Refining a nanobody against an ABM domain-containing protein

The target is an ABM domain-containing protein from Lactobacillales, or possibly one domain of it. Its binding site is mostly helical, with neighbouring strands and a loop completing the surface.

Target sequence: MIIVNAKFYIKEDKKSQFLKEIEGLISASKKDEGCLEYSLYESTDNQLEFVMIENWESQEAIEKHNTNPLLLAFAKNLSTYSSKKPVLQIAETK

Starting nanobody: EVQLVESGGRLVRTGGSLRLSCAASGRTISTFTMGWFRQAPGKEREVVAAISASGSRTWHADFVKGRFTISRDNAKNTVYLQMNSLKPEDTAVYYCAAFSLPLTSNGFQEYWGQGTQVTVSS

Residues are numbered sequentially along each chain, not by an antibody scheme. At the start, the binder's CDR2 loop meets target E63, K64, T67 and P69, its CDR3 loop reaches target L71, L72, A75, L78 and I90, and its framework rests on target P69, L72 and K76.

All structures and changes in binding are computed predictions, unconfirmed by measurement. Each candidate is made from, and compared with, the working design, meaning the best so far.

1. The first candidate combines T to R at position 33, S to N at position 52 and L to D at position 101. Binder T33 grazes target N66 and L72, S52 hydrogen-bonds to target E63, and L101 lies against target L71. With these replacements, predicted association deteriorates greatly, and the starting design stays. No reliable pose emerges. New charges near the target's leucines may be costly, but no single replacement can be blamed.

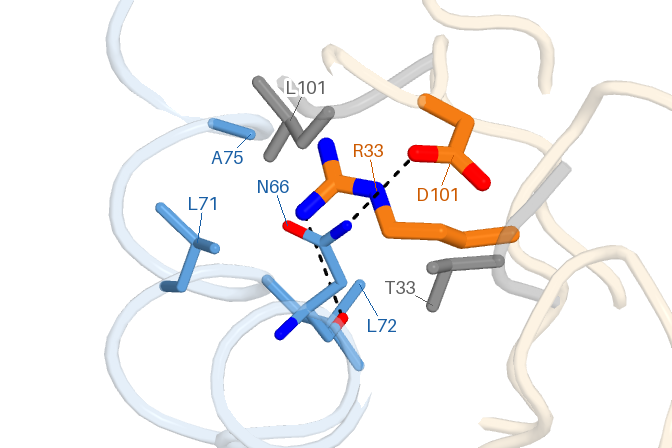
L to D at position 101 and T to R at position 33, with old side chains gray, new ones orange, and target N66, L71, L72 and A75 blue. These views use one predicted model apiece and draw its polar contacts as dashes; the text goes by what most predictions agree on, which may be fewer bonds.

2. The replacement is S to T at position 54, where the CDR2 serine hydrogen-bonds to target E63 through both backbone and side chain. The substitution enhances predicted affinity and enters the working design. Threonine keeps the side-chain bond, loses the backbone one and packs against E63, while binder W59 gains contact with target T67. The added methyl group probably improves packing without sacrificing the hydroxyl.

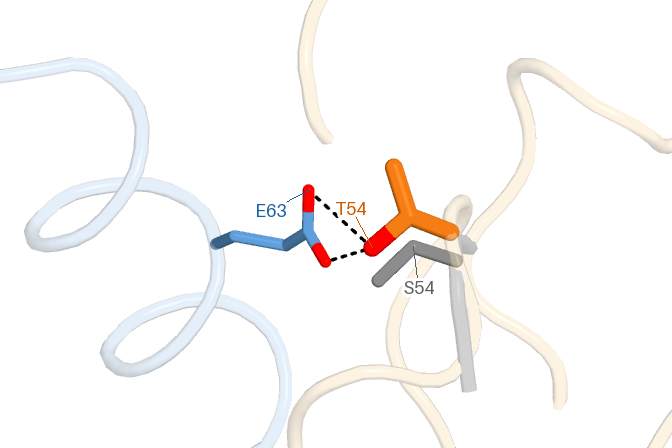
S to T at position 54, beside target E63.

3. Nearby comes S to H at position 56, whose serine also hydrogen-bonds to target E63. The binder is expected to hold the target about as firmly, and serine stays. Histidine makes no lasting contact, which suggests that this hydrogen bond is dispensable.

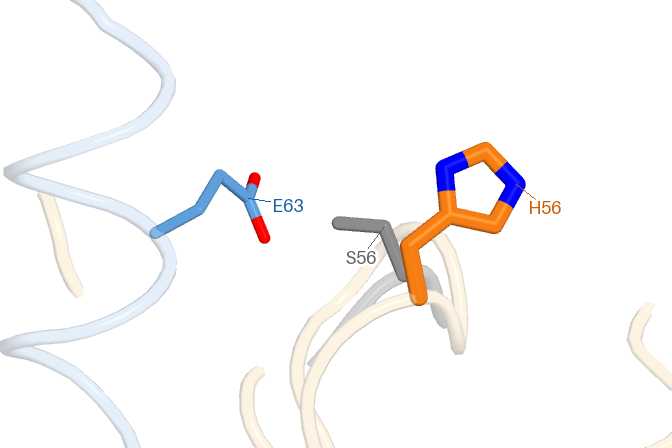
S to H at position 56, beside target E63.

4. This candidate carries A to F at position 50, a CDR2 site resting on target T67 and L72. Modelled association deteriorates, so alanine is retained. The ring additionally reaches target P69, but the pose shifts: CDR3 gains contacts with target L72 and K76 while framework residues F37, R45 and V47 lose theirs. The extra bulk may lever the framework away.

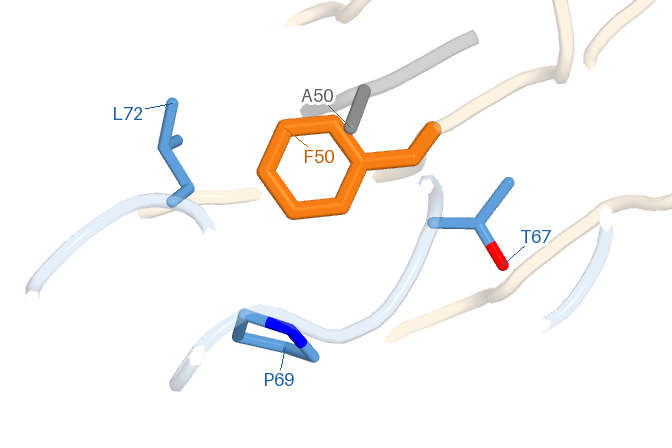
A to F at position 50, with target T67, P69 and L72.

5. The replacement T to K at position 54 alters the threonine that bonds to and packs against target E63. It reduces predicted affinity and is set aside. Lysine still lies against E63 but hydrogen-bonds only through its backbone, and no salt bridge appears. A short hydroxyl side chain seems to suit this spot better than a long, flexible one of opposite charge to the glutamate.

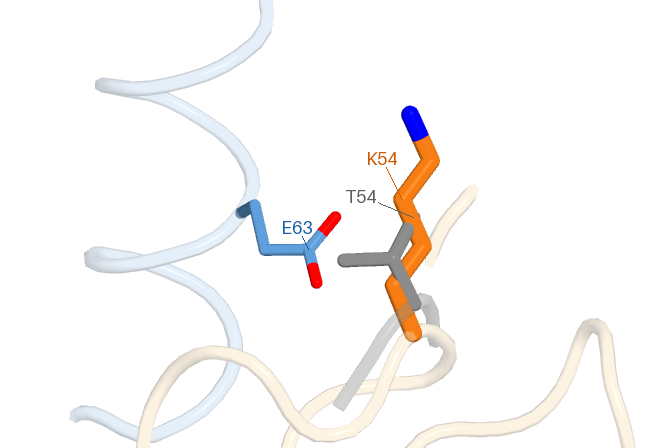
T to K at position 54, beside target E63.

6. In CDR3, L to S at position 103 replaces a leucine that contacts target L88. The binder is predicted to hold the target about as firmly, and leucine stays. Serine only brushes target I90, and binder W59 loses target T67. In this design the leucine apparently contributes little.

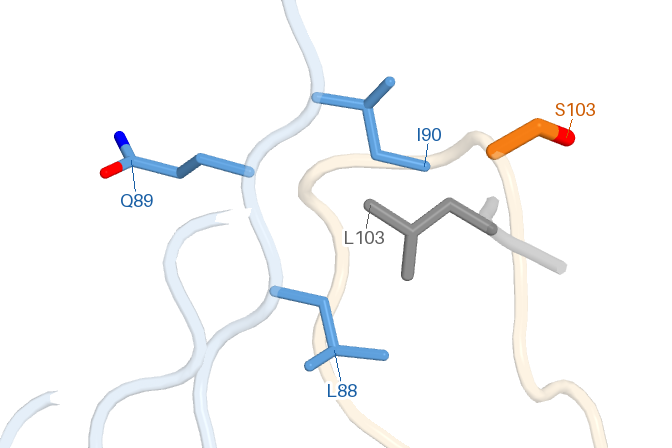
L to S at position 103, with target L88, Q89 and I90.

7. The next replacement is L to I at position 101. This CDR3 leucine touches target N66 and L71, and its backbone hydrogen-bonds to N66. Computed association deteriorates sharply, and leucine is kept. Isoleucine preserves the backbone bond and the L71 contact but no longer packs against N66. Since the two side chains are isomers, shape is the likely cause: isoleucine branches closer to the backbone.

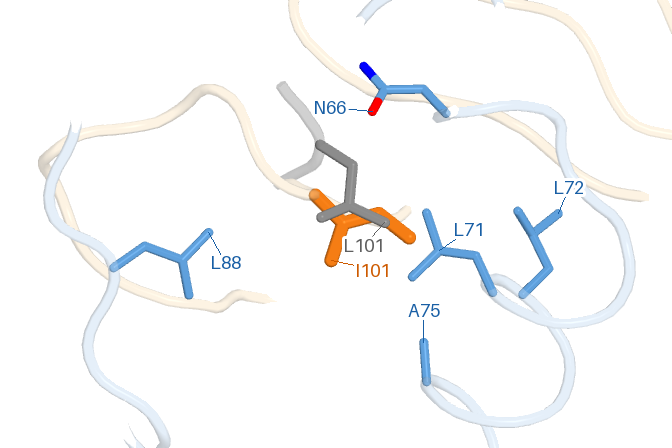
L to I at position 101, with target N66, L71, L72, A75 and L88.

8. The replacement S to I at position 56 again changes a serine bonded to target E63. It reduces predicted affinity and is not kept. Isoleucine finds no stable partner, although binder T54 gains a backbone bond to E63. Histidine gives up the same serine bond without penalty, so the cost may come from exposing a branched, nonpolar side chain.

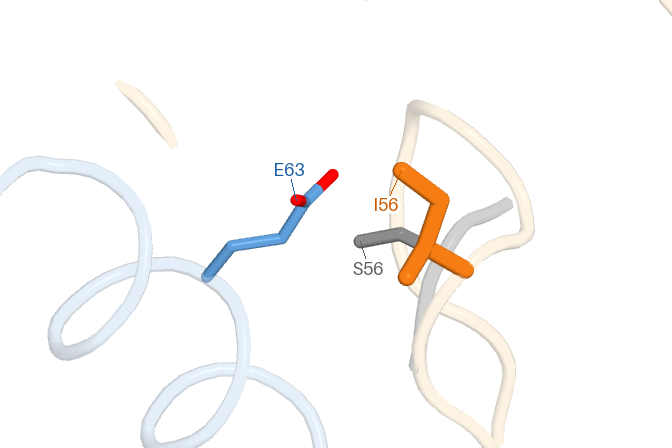
S to I at position 56, beside target E63.

9. This candidate has F to Y at position 108. The CDR3 phenylalanine lies against target A75, L78 and P86 and shares a backbone hydrogen bond with P86. The binder is expected to hold the target far less firmly, so phenylalanine remains. Tyrosine retains only the packing against P86, and binder W59 loses target T67. The added hydroxyl probably fits poorly in this nonpolar patch.

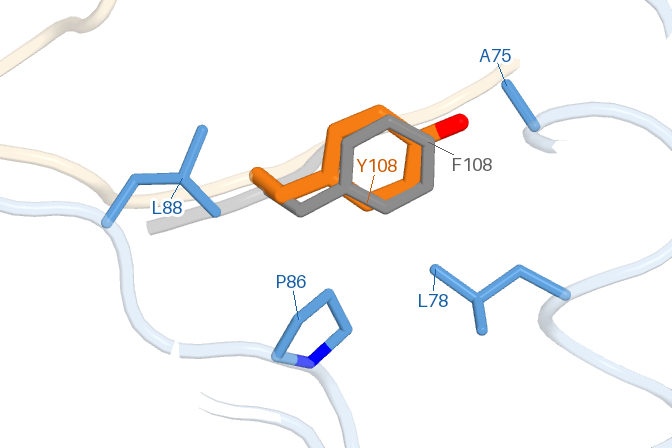
F to Y at position 108, with target A75, L78, P86 and L88.

10. In CDR2, R to Y at position 57 replaces an arginine that touches target K64, also positively charged. Predicted association improves greatly, and this becomes the working design. Tyrosine packs against both E63 and K64 of the target. Binder T54 gains a backbone bond to E63, L103 also reaches E63, and P102 meets target L88, while binder V47, S56 and W59 give up contacts. Relief of charge repulsion, together with the ring's broad packing surface, is the likely explanation.

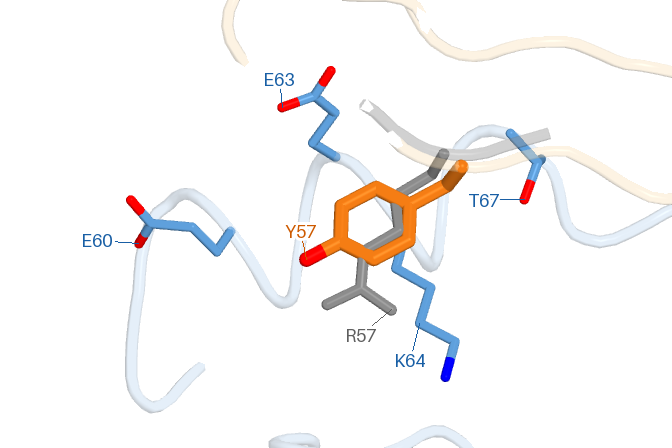
R to Y at position 57, with target E60, E63, K64 and T67.

11. The replacement is F to A at position 108, where the ring now touches target L78, P86 and L88. It reduces computed affinity and is set aside. Alanine makes no lasting contact, and binder L103 loses target I62 and E63, although binder L101 gains a backbone bond to target N66. A methyl group appears too small to fill the ring's place.

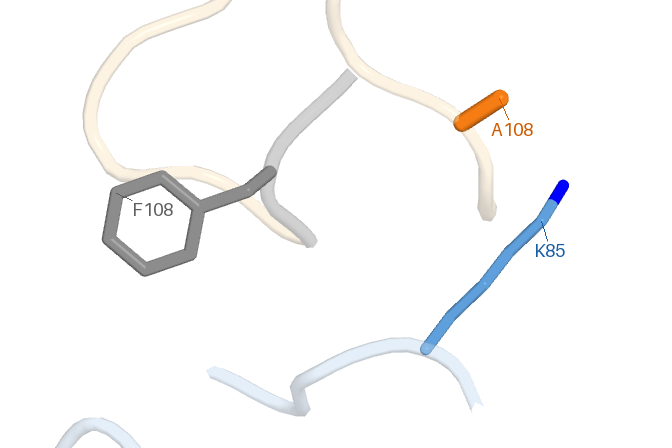
F to A at position 108, with the old binder laid onto the new pose and target K85 drawn.

12. Next is Q to E at position 109, a CDR3 glutamine that grazes target K85. The modelled binder holds the target about as firmly, and glutamine stays. Glutamate forms no persistent pairing with the lysine. Elsewhere, binder E110 gains a hydrogen bond to target S79 while other CDR3 packing is lost, changes that may offset each other.

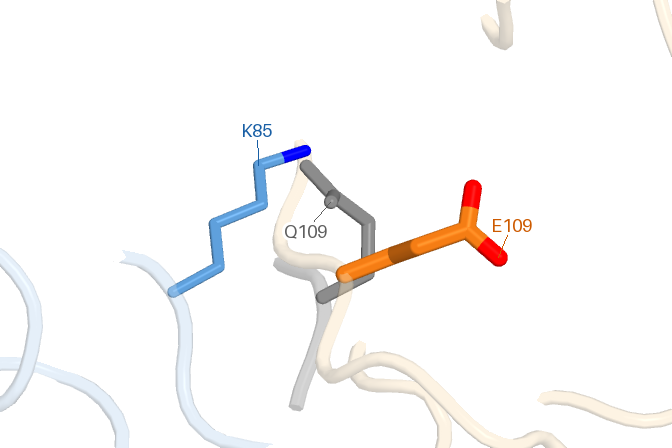
Q to E at position 109, near target K85.

13. This candidate combines L to V at position 101, N to G at position 106 and F to A at position 108. Binder L101 contacts target N66, N106 brushes target L88, and F108 lies on target L78, P86 and L88. Predicted association deteriorates, and none is kept. Valine has no stable contact, while glycine and alanine touch the target only lightly. Losing the ring could suffice, as in candidate 11, so the effects of the other two remain unresolved.

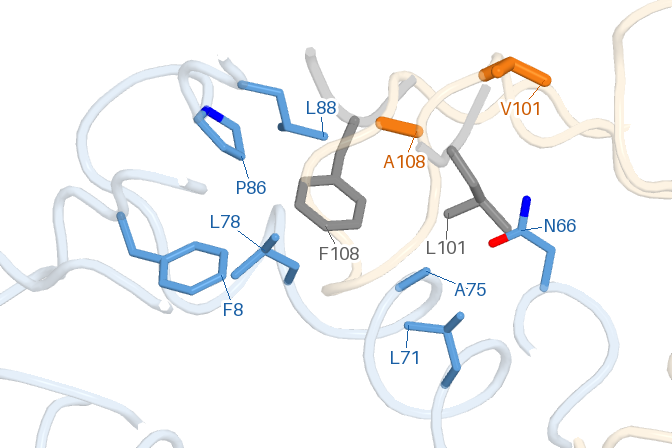
F to A at position 108 and L to V at position 101, with target residues including N66, L78, P86 and L88.

14. The replacement S to Y at position 52 changes a CDR2 serine that sits against target E63 and hydrogen-bonds to it. It greatly reduces predicted affinity, and serine is retained. Without a dependable pose, the new contacts cannot be read. Plausibly, there is room beside E63 for a small hydroxyl side chain but not for a ring.

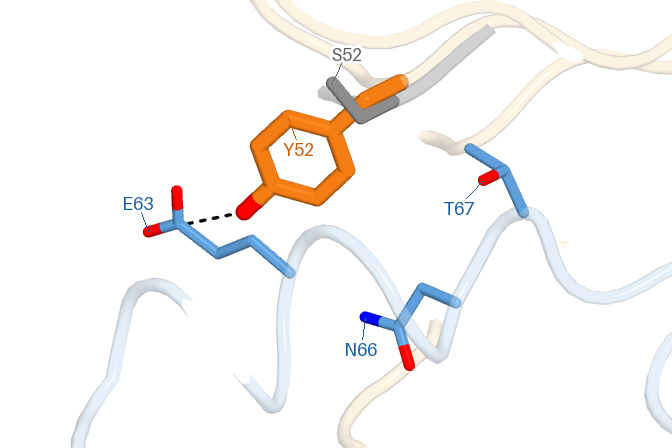
S to Y at position 52, with target E63, N66 and T67.

15. This candidate carries A to Y at position 50, where alanine touches target T67. The binder is expected to hold the target less firmly, and alanine stays. Like phenylalanine, tyrosine reaches target T67, P69 and L72 and shifts the pose. Despite gains elsewhere, binder F37, V47 and F99 lose target K76, P69 and A75 respectively. Both rings seem too large for the original seating.

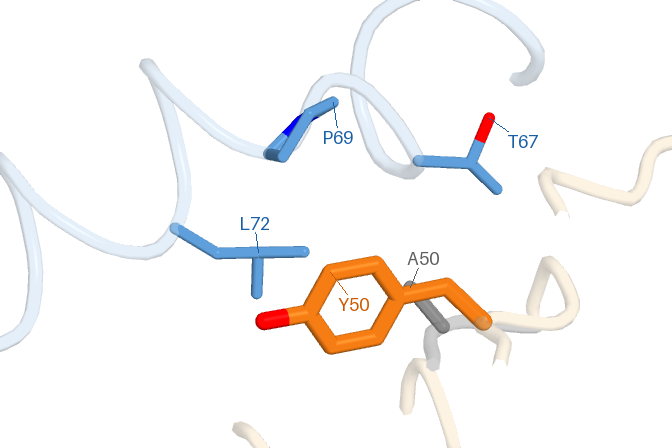
A to Y at position 50, with target T67, P69 and L72.

16. Three CDR3 replacements come together: S to T at position 105, G to E at position 107 and E to S at position 110. Binder S105 and G107 graze target I90 and L88 respectively, and E110 rests against target K76. Predicted association improves, and all three enter the working design. The new residues touch the target only lightly, but binder F108 leaves target P86 and gains target L71 and F74. The loop may seat its ring better, though no single replacement can take the credit.

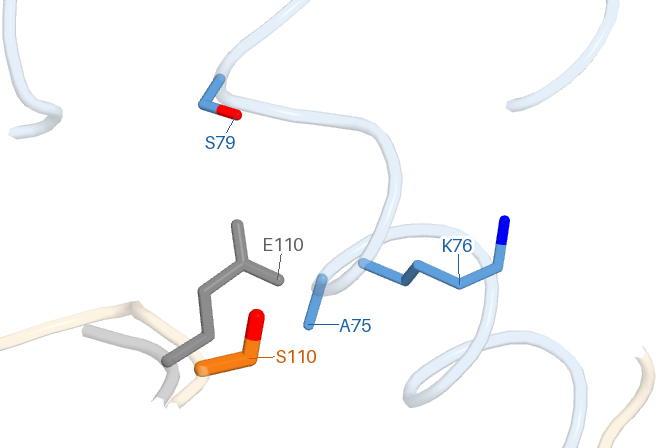
E to S at position 110, with target A75, K76 and S79.

17. The replacement is Q to D at position 109, where glutamine still brushes target K85. It is roughly neutral for predicted affinity and is not adopted. Aspartate also only grazes K85, while binder F108 regains target P86. As with glutamate, the charge seems too loosely placed to help.

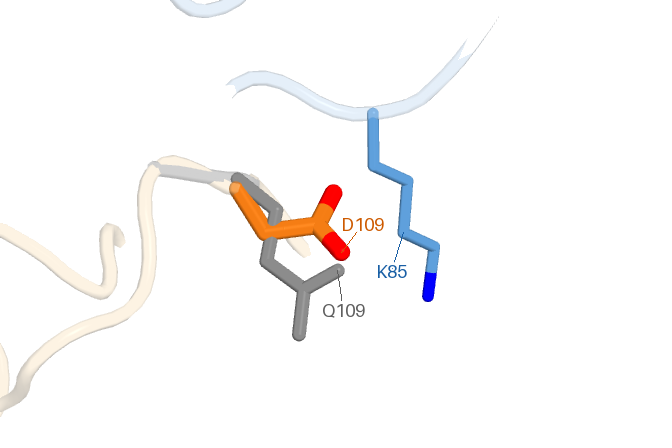
Q to D at position 109, near target K85.

The best design overall is candidate 16, which differs from the start by T54, Y57, T105, E107 and S110. It is predicted to bind far better than the starting nanobody, and its interface is modelled with confidence.

Final sequence: EVQLVESGGRLVRTGGSLRLSCAASGRTISTFTMGWFRQAPGKEREVVAAISATGSYTWHADFVKGRFTISRDNAKNTVYLQMNSLKPEDTAVYYCAAFSLPLTTNEFQSYWGQGTQVTVSS

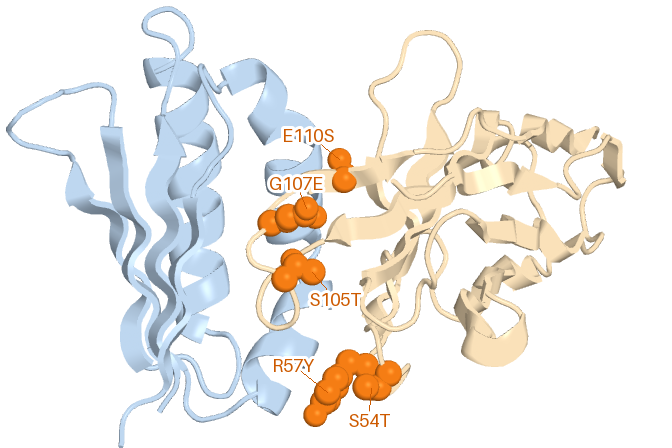
The final complex, with the target pale blue, the binder pale orange and side chains that differ from the start as orange spheres.

Around target E63 and K64, the predictions favor small hydroxyl side chains in CDR2, serine at 52 and threonine at 54, with an uncharged tyrosine ring at 57. In CDR3 they favor leucine at 101 against target N66, and phenylalanine at 108 among target L71, F74, A75, L78 and L88, with binder T105, E107 and S110 favored as a set. A small residue at binder position 50 appears to keep the framework seated on target P69 and K76. Binder F99, P102 and L103 extend the nonpolar interface, although serine is tolerated at 103 in an earlier design.

On the binder, the predictions argue against rings at 50 or 52, positive charge at 54 or 57, isoleucine at 56 or 101, and either shrinking the side chain at 108 or adding a hydroxyl to it. An acidic residue at 109 brings no expected benefit, despite the nearby target lysine.